# Editing a minibinder against an S1 motif protein

The starting design was a helical minibinder of 75 residues, lying with its first helix across the strands and loops of its target, an S1 motif domain-containing protein from Actinomycetes. All structures and binding outcomes here were computed, not measured.

Target: MAEPNQLDVARRRFPVGDHVTGQVIRIPRPGAIGLLVDLGQEPEGFVDVLALPHDPVDWPSLGTVMRFEVLQHRPGQVGLLPLDASFRSGTYLPTSLSHDEWLSIKMRFPVGSAITGTVTHVFTSNREYVVRFEDCSSALEWSRGAPTVGATGRYTIARHLDHTRRVMLTPADSTPH

Starting binder: MSEEEYLYQKFIENKFEDLPKEYPEVFYEFYEELSKMSISELKEKKKKVKNGDPQIDIIEKFVILYFLLKKKKEQ

A model of the two together, with the target as the first chain:
């Protein structure tokens, strides 16, 4: 292929939920915006200011090599969360759950179990959608045919991401999106 | 515009798109209120952001910055 879609490249190289190592290469405005991260190959990573400590003195310094979990993708960009809790905001949702709250969610929604969820949001620019199930939400990617807001469906609990306290879903009947 | 200004504009636009994914209730409350404000009102609102939670303050500031950027482009 002469020129693959930049979003598809990001998804293939850095799947959501993977752990990656990267180096902080740019801090556009300490205390605002976030961090740019070199992942060793394109596209570059980005850590949102909301995920970082409120006091910029506690942010990672330029040049720091550290571990991240992949959150989401944009054309030419990989959204990241630091795995080291000292570089995360304690109040950043969805990672703000207490230990006991996270254990409760894992017991309620074991990996491999099925749930009924409702599509609450669809984002065309990065081909992502949000599914609500009970008091939880999870983002999923789609490739073709945008999901419909308000649609209900069956989903399987694919993973528990313990470091960031997130649940990953897959559609249960494998309907392509 | 400079590369740094372009980079900040891009980050603000991306952030505005991400907020409803993570903070839908808070985002839409600010969106509804702030989208109706003039540049002058947005600048004044920015000076007075205080919600009792630093995370919520940051979210409101991003929505203000987005609308300031958008409305200045429309001038």
């Amino acid at each position: 292929m002469a020129e693959p879609n930049q979003l598809d490249v990001a998804r293939r190289r850095f799947p959501v939920g993977d752990h990656v190592t990267g180096q902080v290469i740019r801090i556009p405005r300490p205390g605002a915006i976030g961090l740019l991260v070199d992942l060793g190959q394109e596209p570059e990573g980005f850590v949102d200011v909301l995920a970082l400590p409120h006091d910029p003195v506690d942010w990672p310094s330029l040049g720091t090599v550290m571990r991240f979990e992949v959150l989401q993708h944009r054309p030419g960009q990989v959204g990241l969360l630091p795995l080291d809790a000292s570089f995360r905001s304690g109040t950043y949702l969805p990672t703000s759950l207490s230990h006991d709250e996270w254990l409760s969610i894992k017991m309620r929604f074991p990996v491999g179990s099925a749930i009924t969820g409702t599509v609450t949001h669809v984002f065309t620019s990065n081909r992502e959608y949000v599914v609500r199930f009970e008091d939880c939400s999870s983002a999923l990617e789609w490739s073709r045919g945008a999901p419909t807001v308000g649609a209900t469906g069956r989903y399987t609990i694919a993973r528990h991401l313990d470091h960031t306290r997130r649940v990953m879903l897959t559609p249960a009947d494998s309907t392509p999106h | 515009m400079s590369e740094e200004e372009y980079l900040y504009q891009k980050f603000i636009e991306n952030k505005f798109e991400d907020l409803p994914k993570e903070y839908p209730e808070v985002f839409y409350e600010f969106y509804e209120e702030l989208s109706k404000m003039s540049i002058s009102e947005l600048k004044e609102k920015k000076k007075k952001v205080k919600n009792g939670d630093p995370q919520i303050d940051i979210i409101e500031k991003f929505v203000i910055l987005y609308f300031l950027l958008k409305k200045k482009k429309e001038q």

Along helix 1, the binder's Leu7, Tyr8 and Phe11 covered a patch formed by the target's Pro28, Arg29, Ile33 and Phe46. Further on, binder Lys15, Glu17, Asp18 and Lys21 met oppositely charged target residues. In helix 4, Ile58 rested against the target's Leu50.

## Design 1: Tyr28His/Phe62Leu

Introduced into this binder, Tyr28His/Phe62Leu was a predicted setback for binding. Tyr28 in helix 2 had only grazed target His121, and Phe62 in helix 4 had brushed target Val49. The variant could not be placed reliably, and such faint contacts did not explain why.

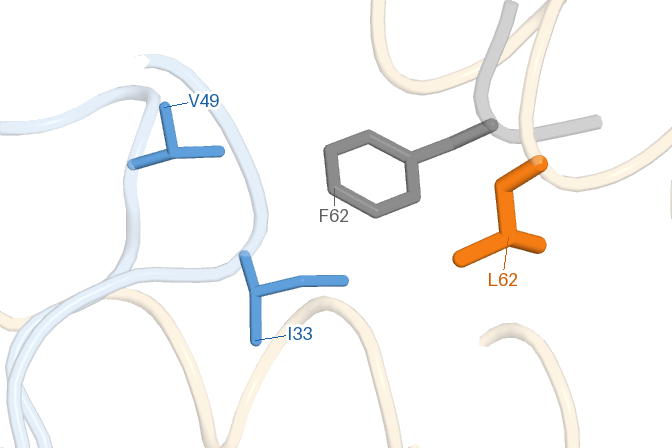
Phe62Leu, overlaid on the earlier pose near Ile33 and Val49, with the old side chain gray, the new one orange and target residues blue. In every panel, a dashed line is a polar contact in that particular model; a bond that most other predictions lack is treated as absent in the text.

## Design 2: Glu4Asp/Glu17Ile

Applied to this binder, Glu4Asp/Glu17Ile was predicted to be detrimental to binding. Glu4 had formed a salt bridge with target Arg26, while Glu17 had paired with target Arg74 and hydrogen-bonded to Ser125. No dependable pose emerged, but shortening one acid and removing the other plausibly disrupted these pairings.

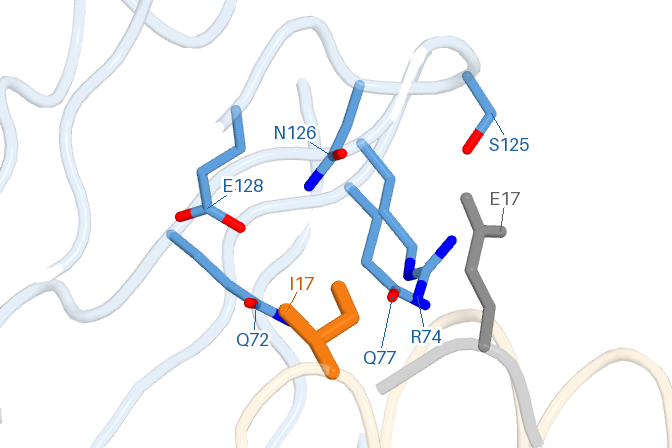
Glu17Ile, overlaid on the earlier pose near target Arg74 and Ser125.

## Design 3: Lys15Leu/Glu17Tyr

By the model's reckoning, the Lys15Leu/Glu17Tyr variant was a weaker binder than the running best. Lys15 had lain against target Leu50 and formed a salt bridge with Asp48. The new placement was uncertain, but neutral side chains could preserve neither that bridge nor the one from Glu17 to target Arg74.

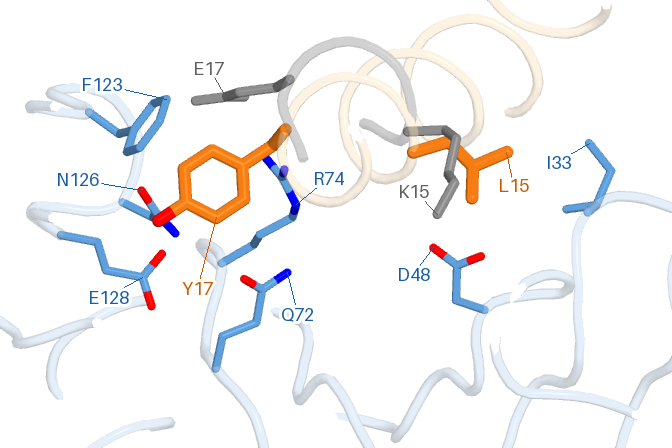
Lys15Leu/Glu17Tyr, overlaid on the earlier pose near target Asp48, Arg74 and Phe123.

## Design 4: Tyr8Trp/Lys15His

The modelled grip of the Tyr8Trp/Lys15His variant on the target loosened. Tyr8 had nestled against target Arg29 and Ile33, where tryptophan may have been too bulky. Histidine, short and mostly uncharged, was also an unlikely substitute for lysine beside target Asp48. Without a trustworthy pose, both explanations remained guesses.

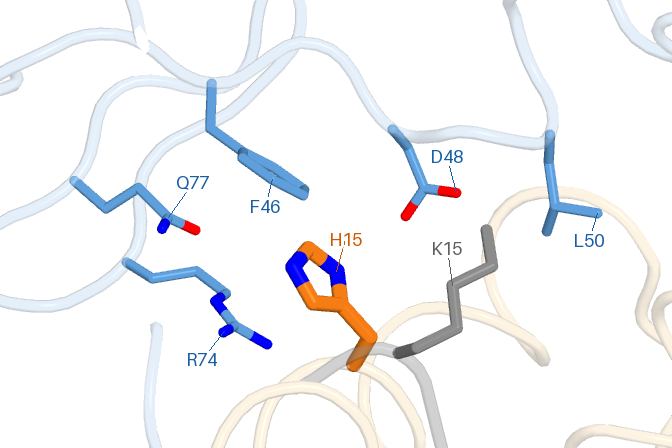
Lys15His beside target Phe46, Asp48 and Leu50.

## Design 5: Asp18Ser

Compared with the running best, Asp18Ser produced looser predicted binding. Asp18 had hydrogen-bonded to target Gln72 and formed a salt bridge with Arg74. This edit alone left the binder without a clear placement, suggesting that the site needed a charge or reach that serine lacks.

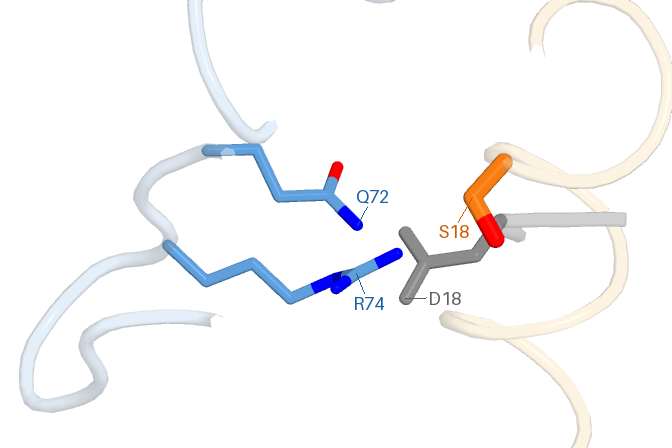
Asp18Ser beside target Gln72 and Arg74.

## Design 6: Glu4Tyr/Ile58Ala

Introducing Glu4Tyr/Ile58Ala was a setback for computed binding. Tyrosine removed the charge that had faced target Arg26, and alanine removed most of the hydrophobic side chain that had met target Leu50. Either loss might explain why no convincing complex emerged.

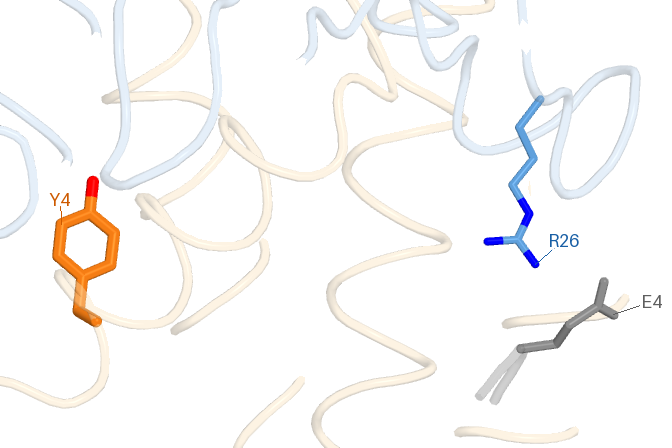
Glu4Tyr, overlaid on the earlier pose near target Arg26.

## Design 7: Tyr23Val

Tyr23Val was predicted to be detrimental to binding the target. From the loop after helix 1, Tyr23 had hydrogen-bonded to the backbone of target Leu93. Valine's side chain cannot make that bond, which may be why the variant found no reliable pose.

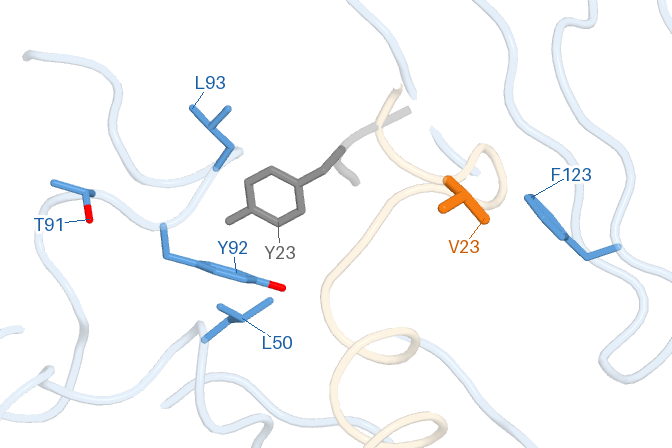
Tyr23Val, overlaid on the earlier pose near target Tyr92 and Leu93.

## Design 8: Leu7Val/Gln55Met

The model judged the Leu7Val/Gln55Met variant a weaker binder than the running best. Leu7 had leaned on target Pro28, while Gln55 in helix 4 had just skimmed target Thr91. The new arrangement was unresolved. Valine may have fallen short of the proline, or methionine may have suited a polar position poorly.

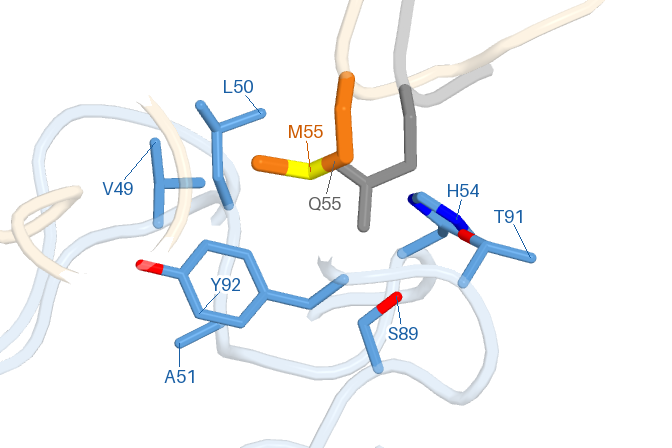
Gln55Met, overlaid on the earlier pose near target Leu50, Thr91 and Tyr92.

## Design 9: Tyr23Met

The predicted grip of the Tyr23Met variant loosened, and its position on the target was unclear. Methionine is longer than valine, but likewise offers no hydroxyl to the backbone of target Leu93. Together, these results suggested that hydrophobicity alone could not replace this tyrosine.

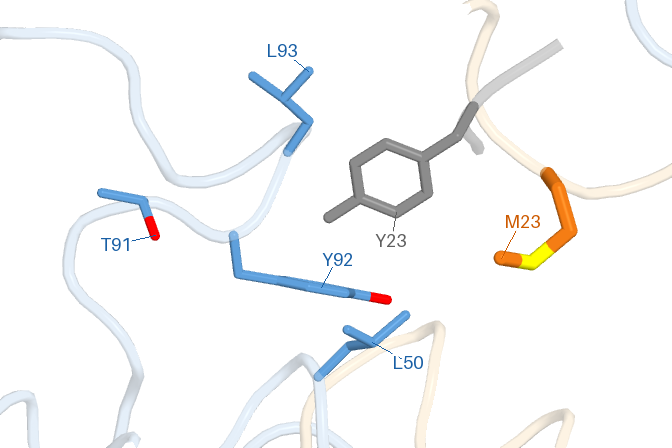
Tyr23Met, overlaid on the earlier pose near target Tyr92 and Leu93.

## Design 10: Pro20Asp/Glu22Lys

Pro20Asp/Glu22Lys produced looser modelled binding than the running best, still the starting design. Near the end of helix 1, Pro20 had sat against target Phe123 and Glu22 against target Pro94. No firm pose was obtained. Putting a charge beside an aromatic ring could have been costly, as could reversing the charge at position 22.

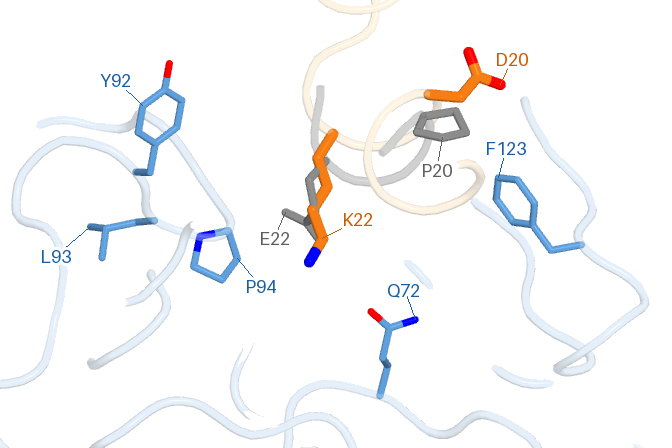
Pro20Asp/Glu22Lys near target Tyr92, Pro94 and Phe123.

## Design 11: Pro20Met/Glu32Asp

Introduced into this binder, Pro20Met/Glu32Asp was a large improvement for predicted binding, and the variant became the running best. Met20 only brushed target Phe123, and position 32 in helix 2 had no lasting target contact before or after.

The gains lay elsewhere. Binder Glu5 formed a salt bridge with target Arg29, Glu17 met target Phe123, and Glu22 hydrogen-bonded to target Tyr92, although hydrogen bonds to target Gln72, Ser125 and Asn126 disappeared. Proline distorts helices, so replacing it may have let helix 1 settle differently, but neither edit was tested alone.

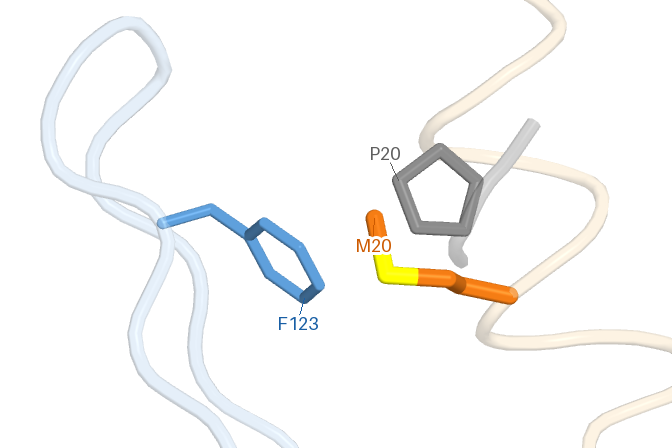
Pro20Met beside target Phe123.

## Design 12: Glu22Asn

Applied to the new running best, Glu22Asn was predicted to harm binding. Glu22 had gripped a target loop, hydrogen-bonding to Tyr92, resting on Pro94 and making backbone hydrogen bonds with Ser96. Asn22 only skimmed target Tyr92 and Leu93, apparently lacking the necessary length or charge. Hydrogen bonds regained at target Gln72 and Ser125 did not compensate.

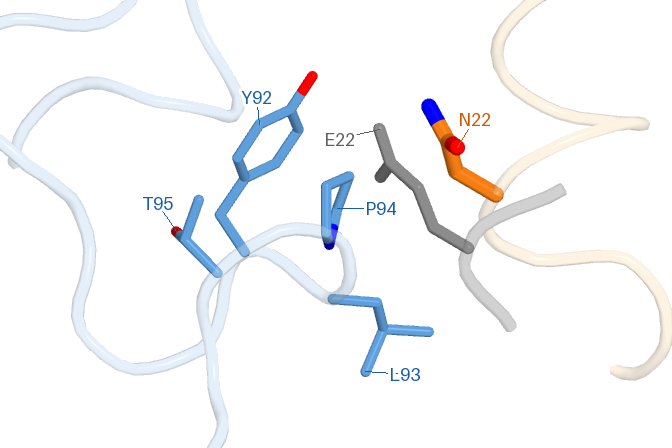
Glu22Asn beside target Tyr92, Leu93 and Pro94.

## Design 13: Gln55Glu/Ile58Val

By the model's reckoning, the Gln55Glu/Ile58Val variant was a far weaker binder than the running best. In that design, Gln55 had lain against target Tyr92, and Ile58 against target Leu50, Thr91 and Tyr92. The variant had no credible pose, perhaps because this snug region tolerated a new charge or a smaller side chain poorly.

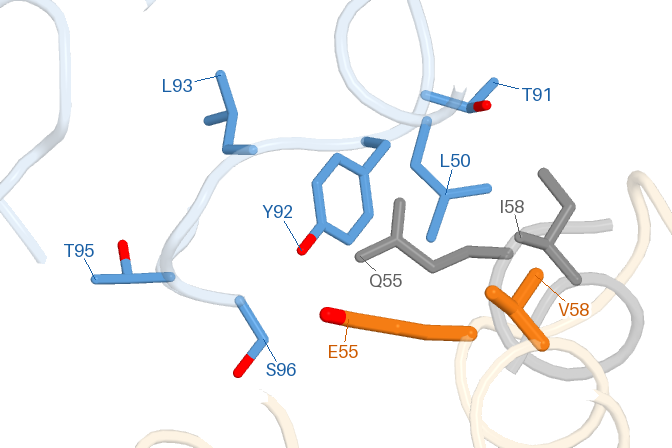
Gln55Glu/Ile58Val near target Leu50, Thr91 and Tyr92.

## Design 14: Leu65Gln

The computed grip of the Leu65Gln variant tightened, and the edit was carried forward. Neither leucine nor the more polar glutamine made steady contact with the target from this helix 4 position, so the contacts did not explain the gain.

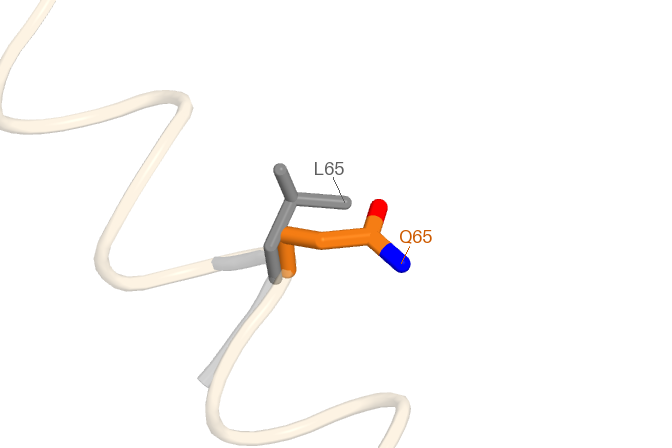
Leu65Gln, with no target residue close enough to draw.

## Design 15: Lys10Arg/Glu22Lys

Compared with the running best, Lys10Arg/Glu22Lys produced far looser predicted binding. Position 10 in helix 1 stayed at the fringe, grazing target Pro75. Lys22 hydrogen-bonded to the backbone of target Pro94 but gave up glutamate's bonds to Tyr92 and Ser96. Binder Lys15 also lost hold of target Tyr92. As with asparagine, disruption at this loop seemed the likely cause, though Lys10Arg may have contributed.

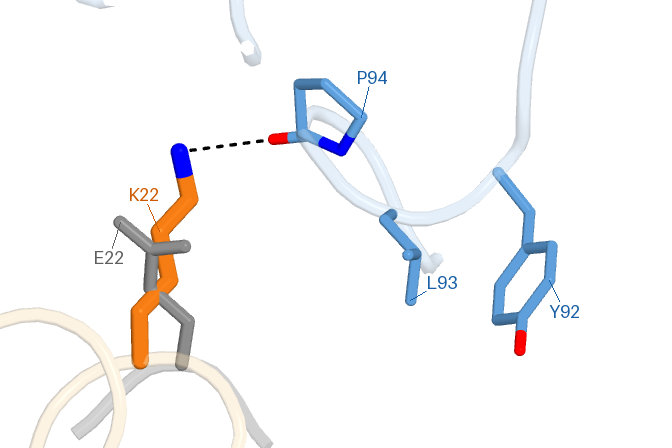
Glu22Lys beside target Tyr92, Leu93 and Pro94.

## Design 16: Ile58Leu/Phe62Ile

Introducing Ile58Leu/Phe62Ile improved predicted binding, and both edits were kept. Leu58 traded target Thr91 and Tyr92 for Val49 while retaining Leu50, which Ile62 touched just as phenylalanine had. Elsewhere, binder Tyr8, Asp18 and Met20 gained contacts with target Arg29, Gln72 and His121, respectively. The aliphatic pair may have fitted the hydrophobic patch better, although their separate contributions were unknown.

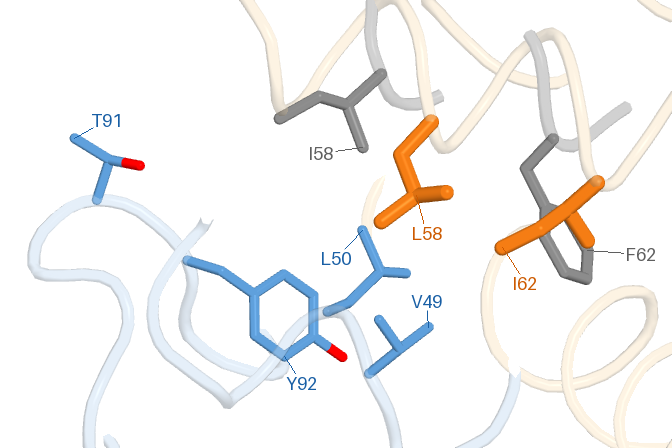
Ile58Leu/Phe62Ile near target Val49, Leu50, Thr91 and Tyr92.

## What this target wants

Design 16 was the best overall. It carried Pro20Met/Glu32Asp/Ile58Leu/Phe62Ile/Leu65Gln and was predicted to bind far better than the start, with a confidently modelled interface.

Final binder: MSEEEYLYQKFIENKFEDLMKEYPEVFYEFYDELSKMSISELKEKKKKVKNGDPQIDLIEKIVIQYFLLKKKKEQ

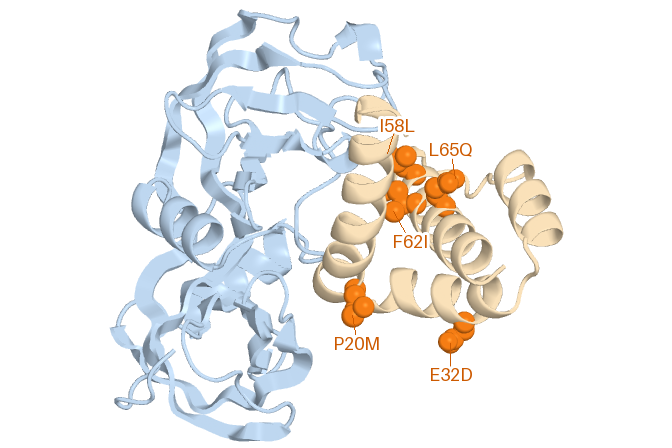
The final complex, with the target pale blue, the binder pale orange and side chains that differ from the start as orange spheres.

The predictions favor a first helix that matches the target's charges: acids at binder positions 17 and 18 for Arg74, lysines at 15 and 21 for Asp48 and Glu128, and N-terminal acids for Arg26 and Arg29. Of these, only Asp18 was tested alone. Binder Leu7, Tyr8 and Phe11 supply the neighboring hydrophobic packing.

At the target loop from Tyr92 to Ser96, the predictions favor binder Glu22 and Tyr23, both able to hydrogen-bond there. Over target Val49 and Leu50, they favor large aliphatic side chains at 58 and 62, with a neutral glutamine at 55, and beside target His121 and Phe123, methionine at 20. The evidence for those last four positions comes from paired edits.

The changes to avoid, by these predictions, are removing helix 1's paired charges, replacing Glu22 with asparagine or lysine, swapping Tyr23 for a plain hydrophobic residue and, probably, shrinking position 58.